The site on this KTSC domain-containing protein asked an antibody to cover a mostly polar surface with a few hydrophobic groups set into it. Glutamate-rich strands, a loop of serines and threonines, and a charged helical face surrounded a phenylalanine and an isoleucine, so any packing had to happen close to charge.

Target sequence: MKIIVYILITFCLLGCNPTNCNKIPLTFKTYEQAVSVVEKSTFEFQEETTKSSSWIEDANYYSCDKKNGFLIIETSRQKYIHKDVPIKIWEEFNNSTSLGKYYNRNIKNKFQLYIEK

Starting antibody Fv: VH: EVQLLESGGGLVQPGGSLRLSCAASGFTQTVSYMMWVRQAPGKGLEWVSGIIAYSGTTVYADSVKGRFTISRDNSKNTLYLQMNSLRAEDTAVYYCAYTLVGPGKGDRRQIWGQGTMVTVSS VL: DIQMTQSPSTLSASVGDRVTITCRASQSVYKSLAWYQQKPGKAPKLLIYKASTLESGVPSRFSGSGSGTEFTLTISSLQPDDFATYYCQQSQDGYTFGQGTKVEIK

The two are predicted to dock like this:
């Protein structure tokens, strides 16, 4: 009845690492699972765009190693997730004059997250 | 405990040069973007230049293109602004600012230095 | 270059007043708009980004609205700490500040 509290305290004292990077699956069964897992995890580098466009309402980048990471694009209809996006591509996208054009040219149909089976 | 410290300001004649420095310390977050913003005495804010931490891409305001160069020494965690061909209208307090990200959600912060004064006068 | 125009340039108000400051962009910046507060002798402080999202630690009496070319910063009930100069900034293409709005005590 108090065992969970003791386990959490012990884990924190042994290694205060706020990230879940060692628990993120290498593969996912659905895109919805991938988005949920990534959005609920804590990464070493997480950045949200301060920009928007006519169809990209939000974009978030999540990286464990500060070299490659997940990119989640939000539109009015759905979210899109990419895997192994270089941090340089994220930063160029995030600082581009047109998020939509940069995405279509440099990200769309690249860095694909493949679903298991 | 996070600090940005600008230095290198001073009095300089028109046509002269100065190099501003911004030393950063006291944070564990990752730097994603760095910029210089200036403010002439009694006037508003003017963005001058920015540099993207990971790509090294630099951006400049039209008023300073070709005269100013932003750069970063990653080994010293220091931001620079090399200012050449200075004009009277470049007279301002120059601030550096850093965007910090991660780890974790909502850890984005923008931090600012206290500014260094540049005076361009005959 | 995207030009940002604020109005009014100066505003006199009393504690408790509802204060509204507007910002107009010369072309659409979508929601790529921030609001800053600056007190004399101090560096600017980010209040709002992406038009309407409050920065952490900013009092809820501050709110932002708008998209495209027209934006508003509202202070629902002015407090003594709110007498300052306010700037909008677009980040869609480069970074351009408005000329500022000084909020003074009446």
């Amino acid at each position: 009845m108090k065992i969970i509290v003791y386990i959490l305290i012990t884990f924190c004292l042994l290694g205060c690492n706020p990230t879940n990077c060692n628990k993120i699956p290498l593969t996912f069964k659905t895109y919805e699972q991938a988005v949920s897992v990534v959005e609920k995890s804590t990464f070493e580098f997480q950045e949200e765009t301060t920009k928007s466009s006519s169809w990209i309402e939000d974009a978030n980048y999540y990286s464990c190693d500060k070299k490659n990471g997940f990119l989640i694009i939000e539109t009015s209809r759905q979210k899109y997730i990419h895997k192994d996006v270089p941090i340089k591509i994220w930063e160029e996208f995030n600082n581009s004059t047109s998020l939509g054009k940069y995405y279509n040219r440099n990200i769309k149909n690249k860095f694909q997250l493949y679903i298991e089976k | 405990e996070v600090q940005l410290l600008e230095s290198g300001g001073g009095l300089v004649q028109p046509g002269g040069s100065l190099r501003l420095s911004c030393a950063a310390s006291g944070f564990t977050q990752t730097v994603s973007y760095m910029m210089w913003v200036r403010q002439a005495p009694g006037k508003g804010l003017e963005w001058v230049s920015g540099i993207i931490a990971y790509s090294g891409t630099t951006v400049y305001a039209d008023s300073v293109k070709g005269r100013f160069t932003i750069s970063r020494d990653n080994s010293k965690n220091t931001l620079y602004l090399q200012m050449n061909s200075l004009r009277a209208e470049d007279t301002a307090v120059y601030y550096c600012a850093y965007t910090l990200v991660g780890p974790g959600k909502g850890d984005r912060r923008q931090i600012w230095g206290q500014g260094t004064m540049v005076t361009v006068s005959s | 270059d995207i030009q940002m125009t604020q109005s009014p340039s100066t505003l006199s108000a009393s504690v408790g007043d509802r204060v509204t400051i507007t910002c107009r962009a010369s072309q659409s910046v979508y929601k790529s708009l921030a609001w800053y507060q600056q007190k004399p002798g101090k560096a600017p402080k980010l209040l709002i980004y992406k038009a309407s999202t409050l920065e952490s630690g900013v009092p809820s009496r501050f709110s932002g609205s708008g998209s495209g070319t027209e934006f508003t910063l509202t202070i629902s009930s002015l407090q003594p700490d709110d007498f300052a100069t306010y700037y909008c900034q677009q980040s869609q293409d480069g970074y351009t500040f408005g000329q500022g709005t000084k909020v003074e005590i009446k």

Binder residues are marked HC (heavy chain) or LC (light chain) and numbered sequentially along each chain; unmarked residues belong to the target. All structures and outcomes here were computed, so each verdict reflects a prediction and not an experiment.

## HC V101D

The HC V101D mutant came out far behind the starting baseline in the prediction. The valine, in CDR-H3, had rested against target F45 and E47. With aspartate, the complex could not be modelled with confidence, leaving no new contacts to compare. A carboxylate was probably a poor neighbour for both an aromatic ring and another acid.

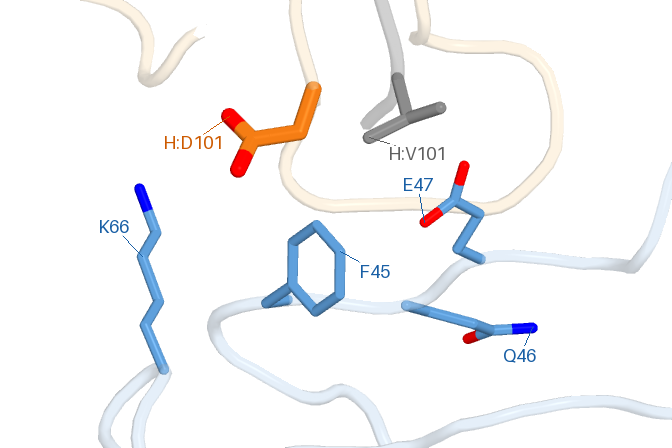
HC V101D, with the old side chain in gray, the new one in orange, and target F45, Q46, E47 and K66 in blue. In every panel, a dashed line is a polar contact in that particular model; the discussion ignores those that don't recur across predictions.

## HC V101Y

HC V101Y fell behind the baseline in the prediction. Tyrosine lay along Q46, E47 and E48 and hydrogen-bonded to the E48 backbone, but gave up the valine's contact with F45. LC S32 also stopped packing against K51. The larger side chain apparently could not sit where valine had, and its new contacts did not compensate.

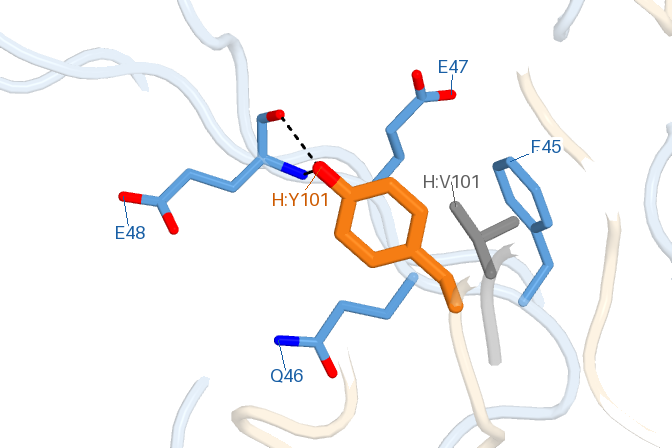
HC V101Y beside target F45, Q46, E47 and E48.

## HC Y54D

The prediction put HC Y54D behind the baseline. This CDR-H2 tyrosine had spanned F45, K66, I87 and E91. Aspartate touched only E91, making a backbone hydrogen bond but bringing two negative charges together. Lost packing and repulsion may both have contributed.

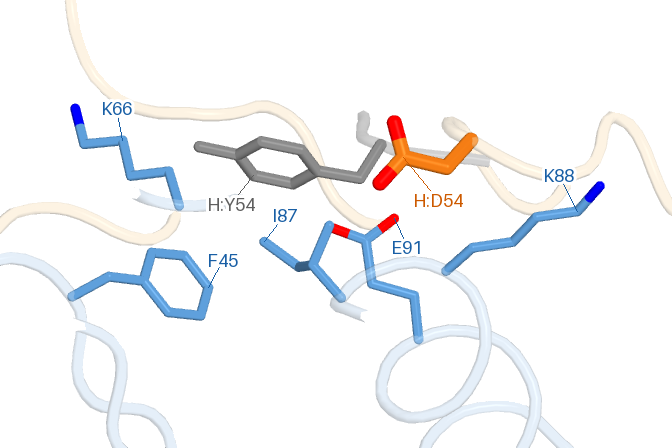
HC Y54D with target F45, K66, I87, K88 and E91.

## HC G102I

With HC G102I, the design came out behind in the prediction. The CDR-H3 glycine had only grazed E44 and Q46, and isoleucine found no lasting partner. Elsewhere, HC T57 gained a hydrogen bond to E92 and HC R108 met T50, while HC Y54 lost K66. The branched residue may have disturbed a loop shape that glycine allowed.

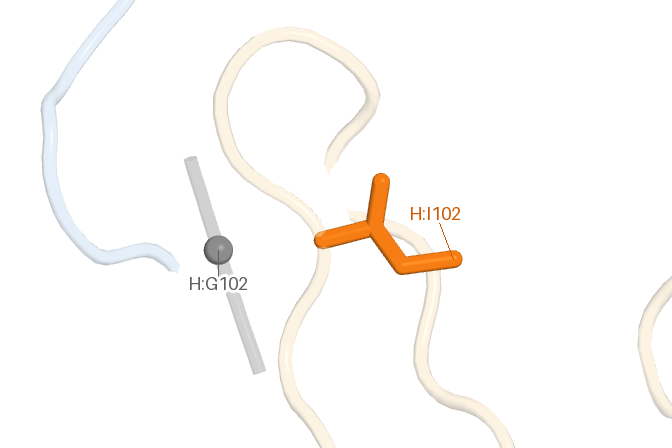
HC G102I, with the old binder laid onto the new pose and no target residue near enough to draw.

## HC K105S

HC K105S finished level with the baseline in the prediction and was not kept. Lysine and serine alike only brushed Q46, suggesting that this CDR-H3 side chain contributed little. LC K50 gained packing against K51, and HC Y54 lost its contact with K66.

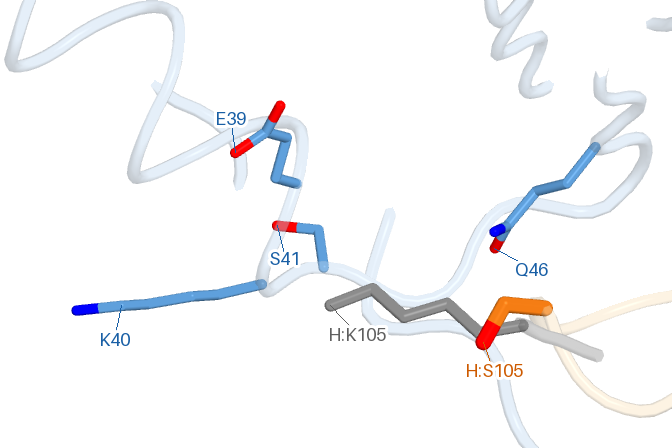
HC K105S near target E39, K40, S41 and Q46.

## LC S91I

The LC S91I mutant came out ahead in the prediction and became the baseline. Serine in this CDR-L3 position had offered only a backbone hydrogen bond to K51. Isoleucine preserved that bond and added packing against T50 and K51. Although polar, both residues have hydrocarbon portions, and reaching them with a longer side chain probably helped.

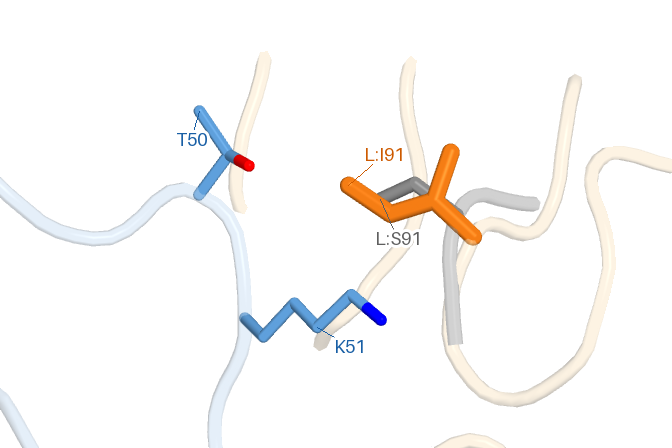
LC S91I beside target T50 and K51.

## HC Y54F

HC Y54F moved ahead of the new baseline in the prediction and was carried forward. In that baseline, the tyrosine had packed only against I87 and E91; phenylalanine reached F45 as well. HC S55 and HC T57 gained hydrogen bonds to E92, while LC D93 lost contact with T97. Removing the hydroxyl may have let the ring settle better into the hydrophobic patch.

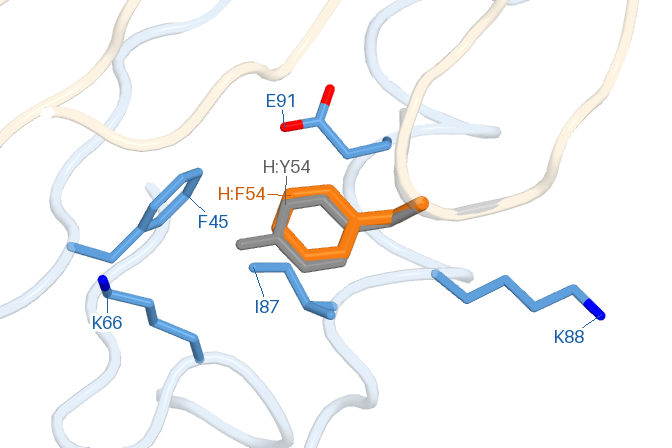
HC Y54F with target F45, K66, I87, K88 and E91.

## HC I52L

The prediction placed HC I52L ahead, and this change joined the baseline. Both isomers packed against E91 and N95, so the visible differences lay nearby. The backbones of HC A53 and HC F54 gained hydrogen bonds to E91, and HC S32 regained packing against F45, while HC S55 and HC T57 let go of E92. Moving the side-chain branch plausibly reseated CDR-H2 against the helix.

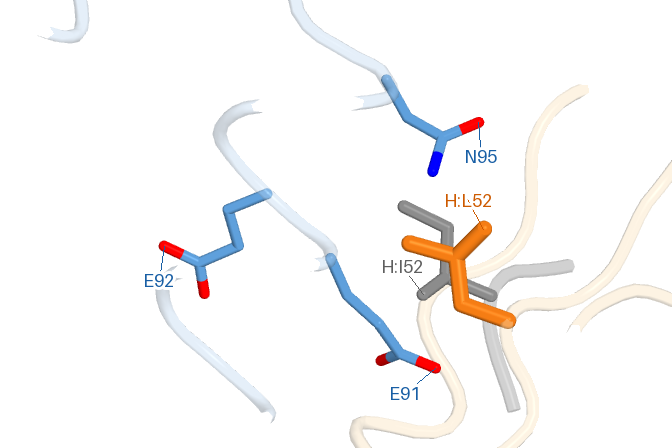
HC I52L beside target E91, E92 and N95.

## HC F54L

HC F54L came out behind in the prediction, so phenylalanine stayed. Leucine kept the I87 and E91 contacts, including the backbone hydrogen bond, but missed F45. Packing of HC T30 against K66 and HC S32 against F45 also disappeared, as did a backbone hydrogen bond between HC G104 and F43. Hydrophobicity alone seemed insufficient without the ring's reach.

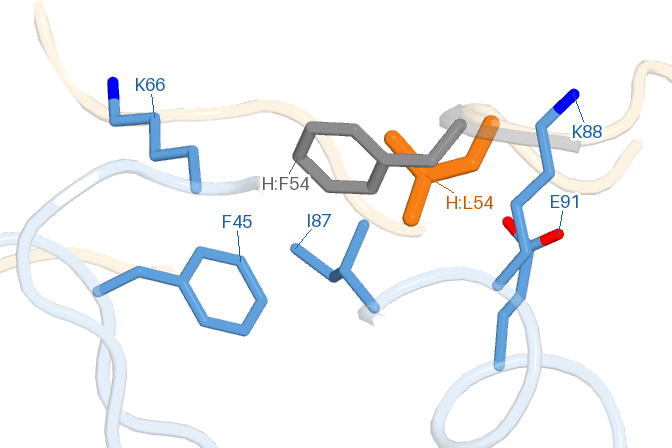
HC F54L with target F45, K66, I87, K88 and E91.

## LC I91N

LC I91N made no clear difference in the prediction, and isoleucine was retained. Asparagine kept the backbone bond to K51 and replaced the packing with hydrogen bonds to the side chain and backbone of T50. The HC P103 backbone gained a bond to N17, and LC S32 lost its packing against K51. The advantage over serine therefore seemed to lie in engaging T50, by either polar or nonpolar means.

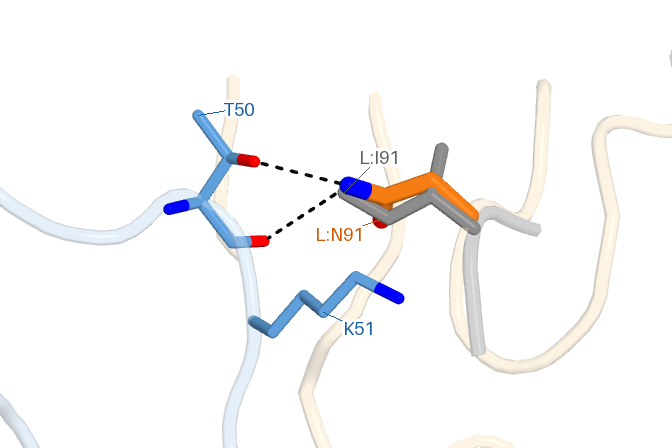
LC I91N beside target T50 and K51.

## HC S32N

The HC S32N mutant trailed the baseline in the prediction. The CDR-H1 serine had both hydrogen-bonded to E47 and nestled against F45. Asparagine held the bond but lost the packing, perhaps because its larger amide fitted poorly beside the ring.

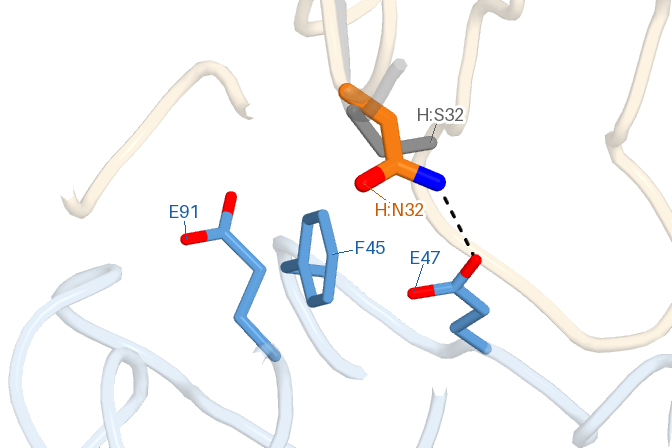
HC S32N near target F45, E47 and E91.

## LC Y49F

For LC Y49F, the prediction was about even, and the baseline stood. This framework tyrosine had hydrogen-bonded to E48 and leaned on T50, whereas phenylalanine packed against both. The HC P103 backbone also gained a bond to N17. The hydroxyl appeared dispensable.

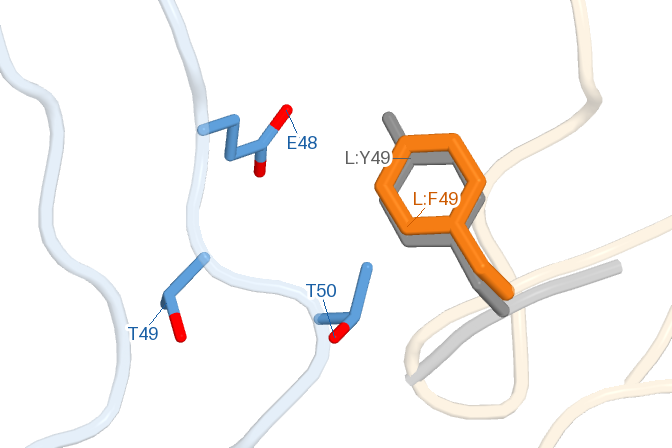
LC Y49F with target E48, T49 and T50.

## LC Y30L

LC Y30L came out neither ahead nor behind in the prediction and was set aside. Packing at this CDR-L1 position shifted from S53 and S54 to S52 and S53. LC S32 gained a hydrogen bond to S52 but lost its packing against K51. The serine-rich loop seemed not to require an aromatic partner.

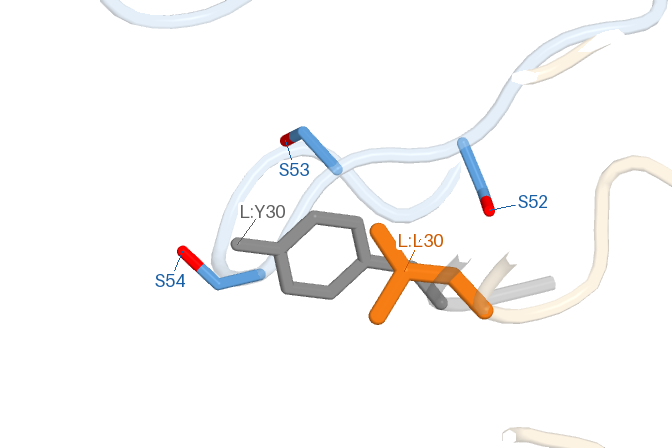
LC Y30L beside target S52, S53 and S54.

## LC K31R

The LC K31R change left the prediction essentially where it was, and lysine remained. Both residues hydrogen-bonded to S52 through their own backbone, which probably explains why exchanging one basic CDR-L1 side chain for another mattered little.

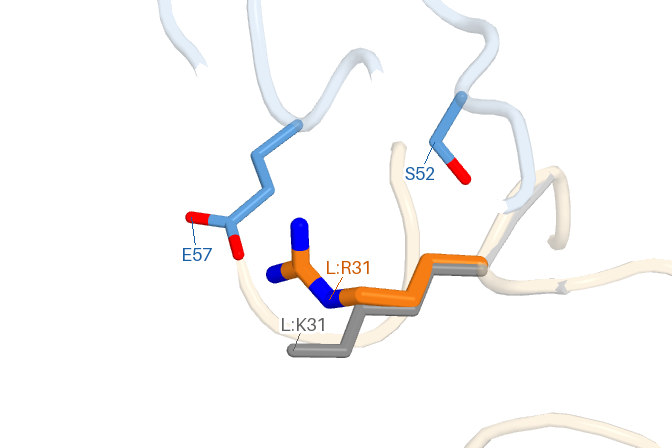
LC K31R near target S52 and E57.

## The resulting design

The best design overall was LC S91I + HC Y54F + HC I52L. It came out far ahead of the start in the prediction, with a confidently modelled interface.

Final Fv: VH: EVQLLESGGGLVQPGGSLRLSCAASGFTQTVSYMMWVRQAPGKGLEWVSGILAFSGTTVYADSVKGRFTISRDNSKNTLYLQMNSLRAEDTAVYYCAYTLVGPGKGDRRQIWGQGTMVTVSS VL: DIQMTQSPSTLSASVGDRVTITCRASQSVYKSLAWYQQKPGKAPKLLIYKASTLESGVPSRFSGSGSGTEFTLTISSLQPDDFATYYCQQIQDGYTFGQGTKVEIK

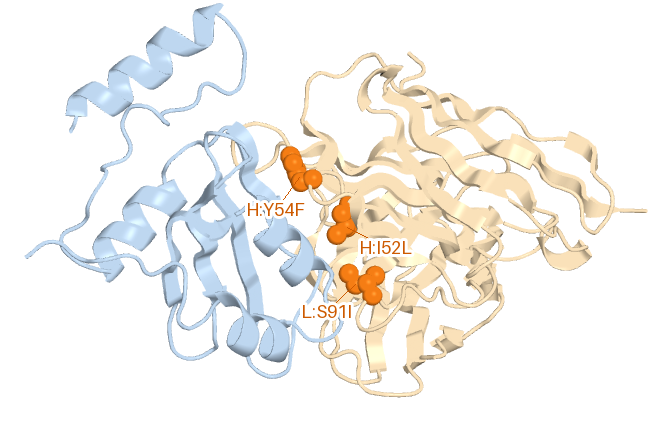
The whole final complex, with the target in pale blue, the binder in pale orange and the side chains that differ from the start as orange spheres.

## What this target wanted

On the heavy-chain side, the predictions favored a close fit around target F45 and the helix bearing I87 and E91. Among the residues tried, that meant phenylalanine at HC 54, compact valine at HC 101, and a small hydrogen-bonding serine at HC 32. Leucine was preferred at HC 52, where it came with additional CDR-H2 backbone bonds to E91.

On the light-chain side, they favored an LC 91 side chain able to reach T50, with isoleucine and asparagine serving about equally. LC 30, LC 31 and LC 49 tolerated the single alternative tried at each. LC K50 formed modelled salt bridges with E48 and D58, although it was never varied.

The predictions argued against aspartate facing E47 or E91, replacements that gave up contact with F45, and a bulky branched residue in place of glycine at HC 102.